# A nanobody against an acetyltransferase, side chain by side chain

The target is an acetyltransferase, an enzyme that transfers acetyl groups. The site centers on a helix whose face mixes greasy, polar and charged side chains, flanked by an acidic patch and a loop near the N-terminus.

Target sequence: MLKGNLVGLRAIEKTDLTQLLQWRNNPEFRRFFREYRELNSENQLLWFEKYVINDPNTIMFAIVELATEKLIGACGLCYIDWVNRNADFSIYIGKNNLYIDASFAIEAAQLMEKYGFEELNLHRLWAEIYSIDEAKIKFFKELEFTQEGRFKDTHWTEGKWVDSVYYGKIGLN

Starting nanobody: DVQLQESGGGLVQAGGSLRLSCAASGSYTGPYSSGWWRQAPGKEREFVARILRKGTTVLADSVKGRFTISIDSAENTLALQMNRLKPEDTAVYYCFADLRNYYWGQGTQVTVSS

A model of the two together, with the target as the first chain:
Amino acid sequence: MLKGNLVGLRAIEKTDLTQLLQWRNNPEFRRFFREYRELNSENQLLWFEKYVINDPNTIMFAIVELATEKLIGACGLCYIDWVNRNADFSIYIGKNNLYIDASFAIEAAQLMEKYGFEELNLHRLWAEIYSIDEAKIKFFKELEFTQEGRFKDTHWTEGKWVDSVYYGKIGLN
Amino acid sequence: DVQLQESGGGLVQAGGSLRLSCAASGSYTGPYSSGWWRQAPGKEREFVARILRKGTTVLADSVKGRFTISIDSAENTLALQMNRLKPEDTAVYYCFADLRNYYWGQGTQVTVSS
Repeated sequence: MLKGNLVGLRAIEKTDLTQLLQWRNNPEFRRFFREYRELNSENQLLWFEKYVINDPNTIMFAIVELATEKLIGACGLCYIDWVNRNADFSIYIGKNNLYIDASFAIEAAQLMEKYGFEELNLHRLWAEIYSIDEAKIKFFKELEFTQEGRFKDTHWTEGKWVDSVYYGKIGLN
Repeated sequence: DVQLQESGGGLVQAGGSLRLSCAASGSYTGPYSSGWWRQAPGKEREFVARILRKGTTVLADSVKGRFTISIDSAENTLALQMNRLKPEDTAVYYCFADLRNYYWGQGTQVTVSS
């Protein structure tokens, strides 16, 4: 377990999948995600087997609250490019439908940054954020990521086109 | 081997101000972040404020506009300026530094009387 003060990051277990599925099917979260479908338990299990277990370019964590050991969210590194040493960073906090908060999410992200930059020797972390996702835009700015681009009309959601805003952060060495 | 020590706590009337300081001892490079947490009796520890390596600050919603976090690099100290204090701000305040591990101070009591 990667331990912070309030949260820890551990491997995702099959027993986490039901709760993670419920959060992904929450409309207030799904509107910001590329996965637009209502998912069933088989979809979730297939995702776990394909990406969590079998994709060498994906590393996912369960976010747990240390005081209770309860699952509170998920984060991970996706599309890991081992040659060019970069990865996509994804995160959400499911507890109390927070999505992104000022304590759990920030601490989980800082643990992920230390893991990505120091343990995996990555050079760069990046994220693609829907332009309507104000909470994540603020979050990445607060983590000192830099906006690197904005692509027009990349996603259709809630009856309209939205842009993708790209953020990146270069490791300290 | 970083040790953190808070100072500046005490008793203050509602509407008053206090300035907390956190001194670090030992050798270290700059942390990923440093900041303040607080804990009132019978409550969970609550995030108050943090400052990241490039100077970005994040404050809890309950203290925005009233508290300011800063670093005095010349003295290697972290400060929390607390203005317009409320009885709800009564707690033990802990400073922290996030390096490879988390380092915590011992805490300083802030009591806000009505």

Numbering runs sequentially along each chain, without an antibody scheme. Every structure and binding outcome here comes from prediction, and none has been measured.

Initially, the nanobody's CDR1 and CDR3 loops meet the target helix around K114 and E118, while CDR2 lies along target E142, L143 and E144. The framework touches target N5, L6, A102 and S103. All changes are to the binder, and each variant is built on, and compared with, the best design so far.

## CDR1 and CDR2 at the helix and acidic patch

The first variant is Y32W/K54R. Binder Y32 rests on target K114 and hydrogen-bonds to E118, while binder K54 lies against target E144 and bonds to it through the backbone. Predicted affinity decreases. No reliable pose emerges, so the contacts cannot show which larger side chain is responsible.

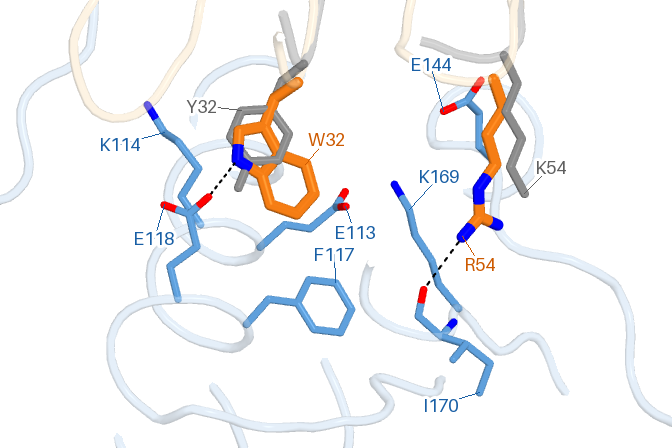
Y32W/K54R near target K114, E118 and E144, with old side chains gray, new ones orange and target residues blue. Each close-up shows one of several predicted models, with close polar atoms joined by dashes; a bond that most other predictions lack is treated as absent in the text.

In L52F/D98S, binder L52 starts out against target L143 and E144, and binder D98 forms a salt bridge with target K114. The pair is computed to be unfavorable, and its placement is uncertain. A rigid ring may fit poorly where leucine sat, and serine lacks the charge for the bridge, but the effects cannot be separated.

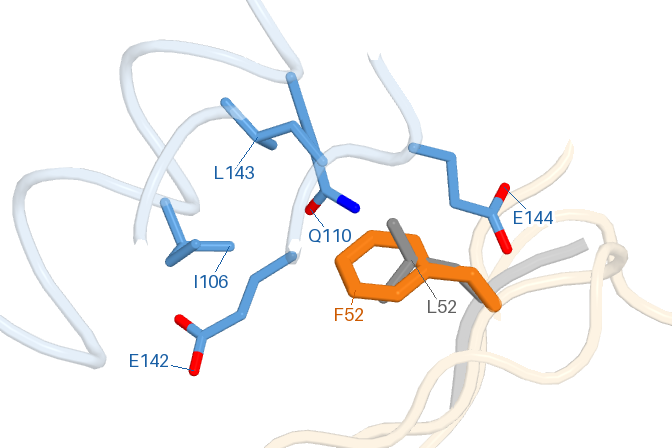
L52F near target Q110, L143 and E144, overlaid on the earlier design's pose.

Y32T/L52I alters the tyrosine beside target K114 and E118 along with the leucine beside target L143. It underperforms in silico, with no dependable model of the complex. Threonine is probably too short to reach E118, and isoleucine branches closer to the backbone than leucine does.

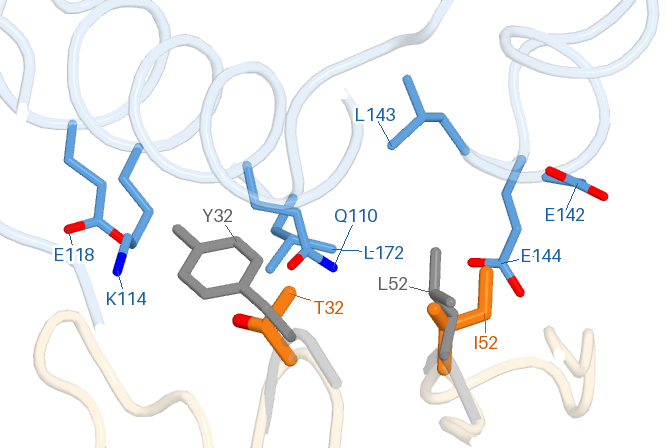
Y32T/L52I near target K114, E118 and L143, overlaid on the earlier design's pose.

L52M/K54L replaces two CDR2 residues that both lean on target E144. Computed binding goes down, and the binder finds no settled position. Leucine removes a positive charge near an acidic patch, a plausible cost, though this pair alone cannot clear methionine.

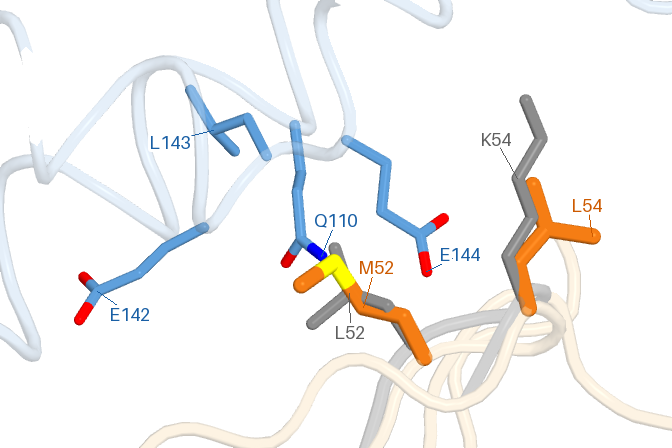
L52M/K54L near target E142, L143 and E144, overlaid on the earlier design's pose.

Y32P/R50W changes the tyrosine at target K114 and E118, plus an arginine that lies on target I106 and hydrogen-bonds to Q110. The result is a predicted loss, without a trustworthy pose. Proline cannot reproduce tyrosine's hydrogen bond, and tryptophan lacks arginine's charge and flexibility; either could matter.

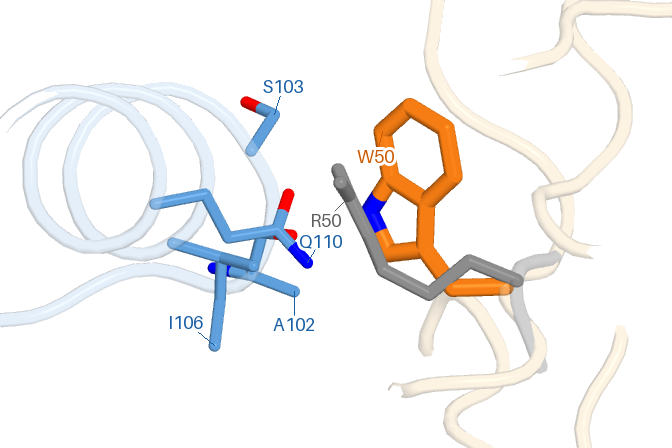
R50W near target I106 and Q110, overlaid on the earlier design's pose.

L52M/R53N changes the leucine on target L143 and E144 and its neighbor, an arginine resting on target L172. Predicted affinity increases greatly, and this becomes the best design so far. Binder M52 keeps leucine's partners and also reaches target Q110. Binder N53 only grazes target E144 and L172, and binder R45 loses its hydrogen bond to target N5. Flexible methionine may fill the gap between helix and patch better, though neither change is tested alone. Its success here also casts suspicion on K54L in the earlier pairing.

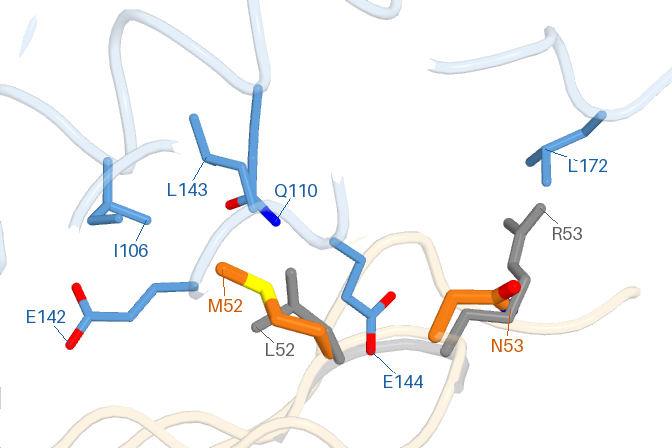
L52M/R53N near target Q110, L143, E144 and L172.

Next is Y32F/G55V. Binder Y32 now touches target L172 as well as K114 and E118, and binder G55 makes a backbone hydrogen bond to target E144. The predicted loss is large, and no convincing pose remains. Phenylalanine lacks the hydroxyl that can bond to E118, while valine may disturb a turn that relies on glycine's freedom.

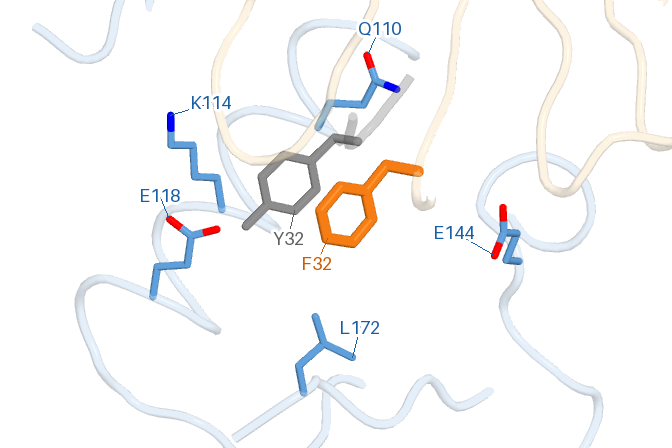
Y32F near target K114, E118 and L172.

Y32W/V58I enlarges that same tyrosine and a valine that sits on target E142. The variant underperforms in silico. Binder W32 still bonds to target E118 and lies on E113 and K114, though no longer on L172. Binder I58 adds target A102 and I106, and binder R50 settles against target Q110. These contacts look reasonable and do not explain the result.

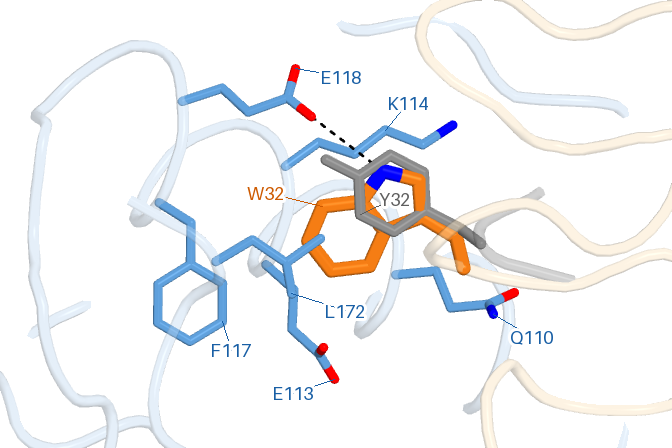
Y32W near target E113, K114 and E118.

## CDR3 and CDR1 along the central helix

D98V/Y102W replaces the aspartate paired with target K114 and a tyrosine that touches target G4. Computed binding goes up, and both changes are kept. Binder V98 merely brushes target Q110, but binder W102 spreads over target G4, E107 and L111. Binder R50 gains a salt bridge to target E107, and binder W37 and R45 hydrogen-bond to target N5. Meanwhile, binder R100 loses its bridge to target E118, and binder W104 leaves target N5. The broader ring and rearranged polar contacts may outweigh the lost bridges, which are often worth little on a water-exposed surface.

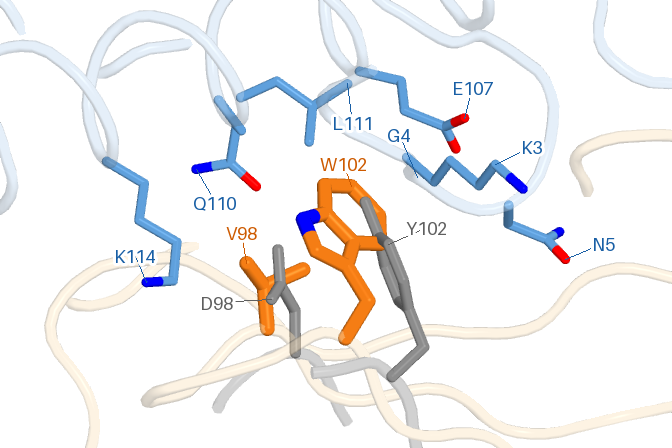
D98V/Y102W near target G4, E107, L111 and K114.

In P31A/Y32W, the proline initially rests on target L172, and the tyrosine on target E113, K114 and E118. This variant outperforms in silico and becomes the best design so far. Binder A31 makes no lasting contact. Binder W32 keeps the bond to target E118, extends to F117 and L172, and adds a backbone bond to Q110. Binder N53 gains a backbone bond to target E144, and binder V98 and L99 engage target K114, although the bond from binder R45 to target N5 drops out. Since Y32W also appears in two earlier predicted losses, its value probably depends on context; removing proline may let the loop seat the larger ring.

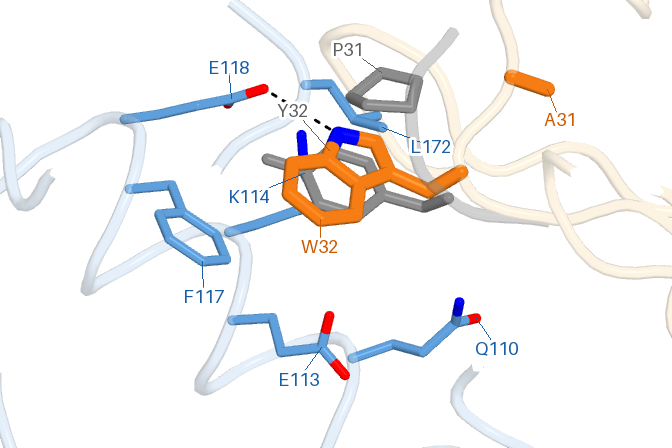
P31A/Y32W near target K114, F117, E118 and L172.

## CDR2 around E142 and E144

K54L/V58I changes the lysine on target E144 and the valine, which now sits against both target I106 and E142. Predicted affinity decreases sharply, with no credible pose. Each change has appeared in a predicted loss before, so either may contribute. Position 54 may need lysine's particular shape as well as its charge, since the variant with arginine also fares poorly.

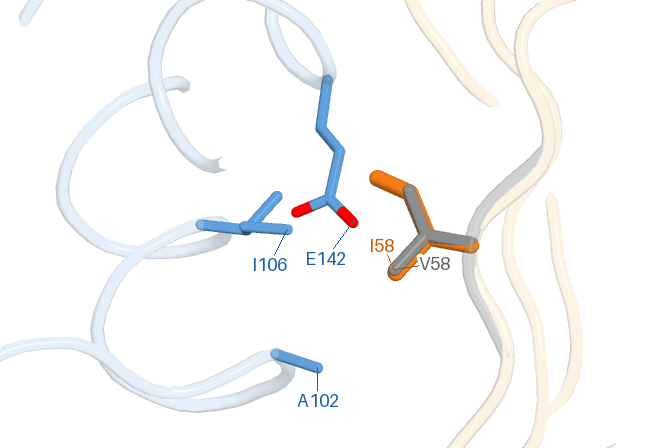
V58I near target A102, I106 and E142, overlaid on the earlier design's pose.

G55Q/V58D replaces the glycine bonded to target E144 and the valine between target I106 and E142. It is computed to be strongly unfavorable, and the binder cannot be placed reliably. Aspartate would put negative charge beside a glutamate and a greasy isoleucine, while glutamine may strain the turn.

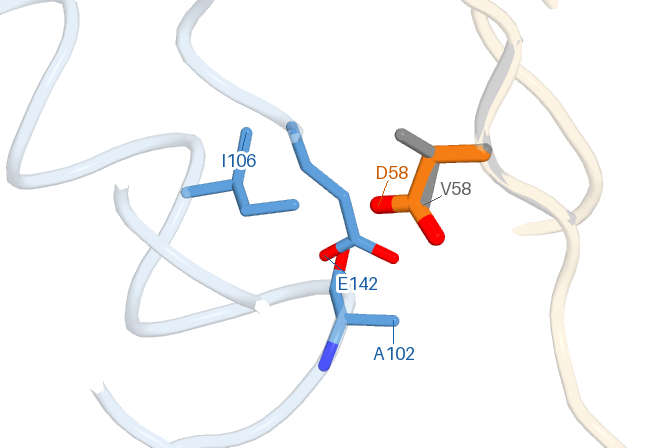
V58D near target I106 and E142, overlaid on the earlier design's pose.

## CDR3 between the helix and the N-terminal loop

In F96W/R100N, binder F96 starts with only a glancing contact to target N5, and binder R100 with a backbone hydrogen bond to target K114. Computed binding goes down steeply. Binder W96 has no steady partner, and binder N100 hardly reaches target K114. Binder W32 loses its backbone bond to target Q110, and binder F47 leaves target S103. New contacts, from binder R50 to target A102 and E142 and from binder W104 to target N5, apparently do not compensate. Such scattered effects suggest that the whole binder shifts.

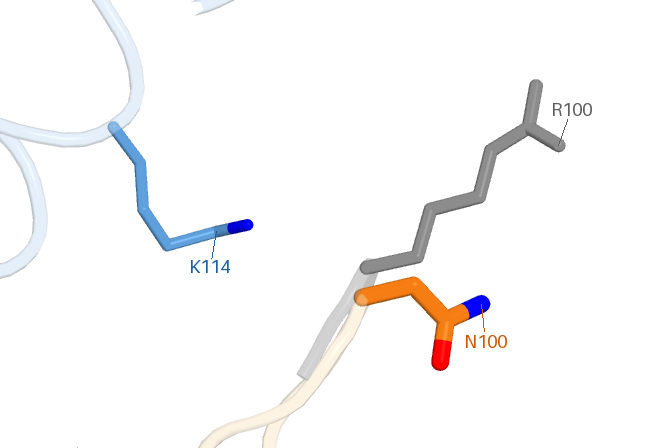
R100N near target K114.

N53R/W102Y restores two starting residues. Binder N53 has a backbone bond to target E144 and touches L172, while binder W102 covers target G4, E107, Q110 and L111. The outcome is a predicted loss. Binder R53 retains only target L172. Binder Y102 touches target G4 and N5 and hydrogen-bonds to E107, but gives up Q110 and L111, and binder R50 loses its bridge to target E107. Reduced coverage of the helix and the missing bond to E144 could both count.

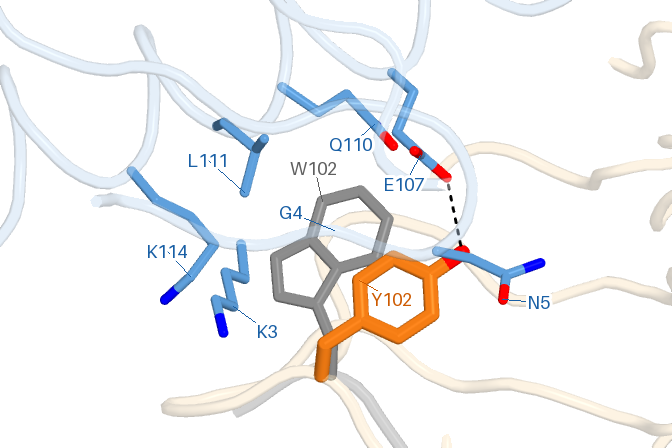
W102Y near target G4, N5, E107 and L111.

F96M/W102K replaces the phenylalanine at the edge of target N5 and the tryptophan spanning target G4 to L111. It underperforms badly in silico and yields no firm pose. Lysine might pair with target E107, but it cannot offer a broad, flat surface. Methionine's share of the effect is unknown.

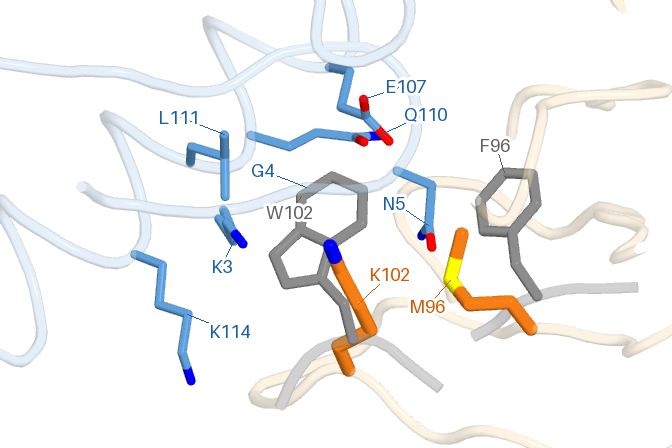
F96M/W102K near target G4, N5, E107 and L111.

## Small side chains near Q110 and the acidic patch

S33K/V58E changes a serine that hydrogen-bonds to target Q110 and the valine on target I106 and E142. Predicted affinity decreases markedly, leaving the pose unresolved. Lysine may be too long for serine's place, and glutamate, like aspartate before it, would face the negative charge of target E142.

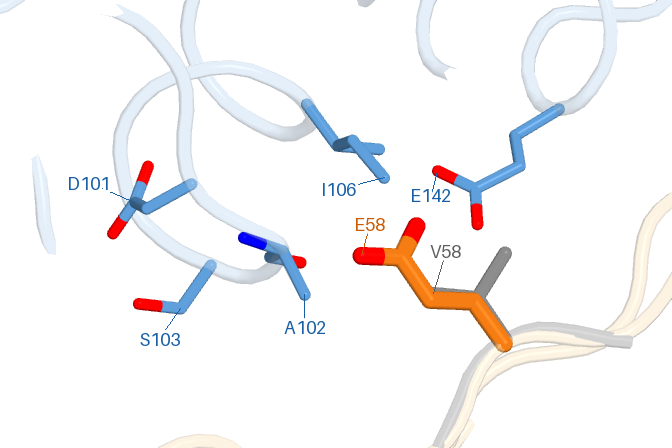
V58E near target I106 and E142, overlaid on the earlier design's pose.

G55N/L59N alters the glycine bonded to target E144 and a leucine that only skims target A102. This gives a large predicted loss, with no well-defined complex. Even asparagine, which often tolerates glycine-like backbone angles, may not suit position 55, although L59N could also be responsible.

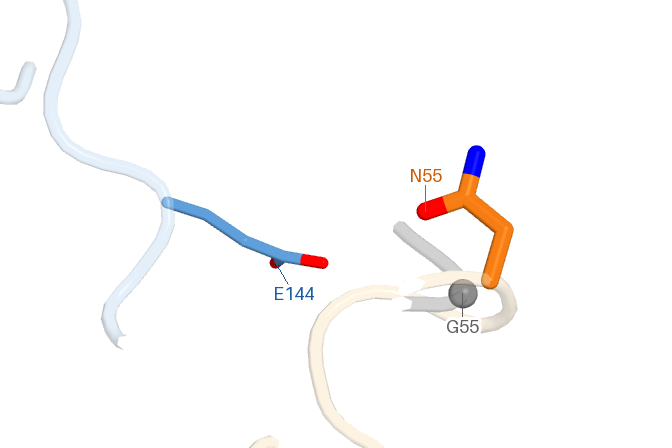
G55N near target E144, overlaid on the earlier design's pose.

## What the target asks of a binder

The best design overall carries P31A/Y32W/L52M/R53N/D98V/Y102W. It far outperforms the starting nanobody in silico, and its interface is predicted with confidence.

Final nanobody: DVQLQESGGGLVQAGGSLRLSCAASGSYTGAWSSGWWRQAPGKEREFVARIMNKGTTVLADSVKGRFTISIDSAENTLALQMNRLKPEDTAVYYCFAVLRNWYWGQGTQVTVSS

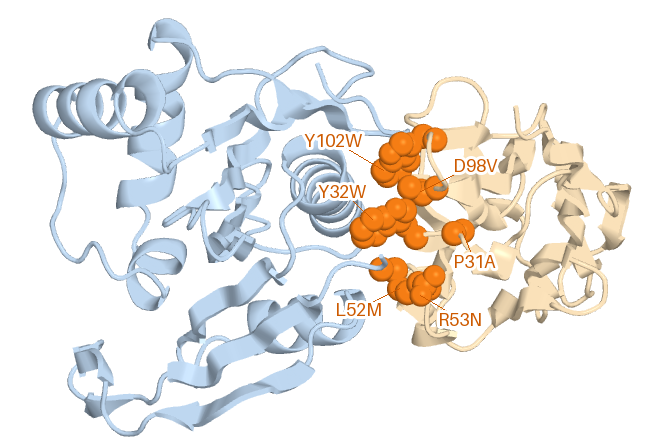
The final complex, with the target pale blue, the binder pale orange and side chains that differ from the start as orange spheres.

The predictions favor broad aromatic coverage of the central helix. Tryptophan at binder position 32, alongside A31, covers target E113 through E118 and keeps a hydrogen bond to E118. Tryptophan at binder position 102 spans target G4, E107, Q110 and L111. Between them, binder S33 and R50 hydrogen-bond to target Q110, and R50 pairs with target E107. Target K114 is held by packing and backbone bonds from binder residues 98 to 100, without needing the original salt bridge.

At the acidic patch, the predictions favor flexible methionine at binder position 52, compact valine at 58, and the N53, K54, G55 and T56 turn, which grips target E144 mainly through backbone hydrogen bonds.

They disfavor acidic side chains at binder position 58, any tested replacement of K54 or G55, small or purely nonpolar residues at 32, and changes to F96 combined with the loss of R100 or W102. Because every variant changes two residues, these preferences are best supported as combinations.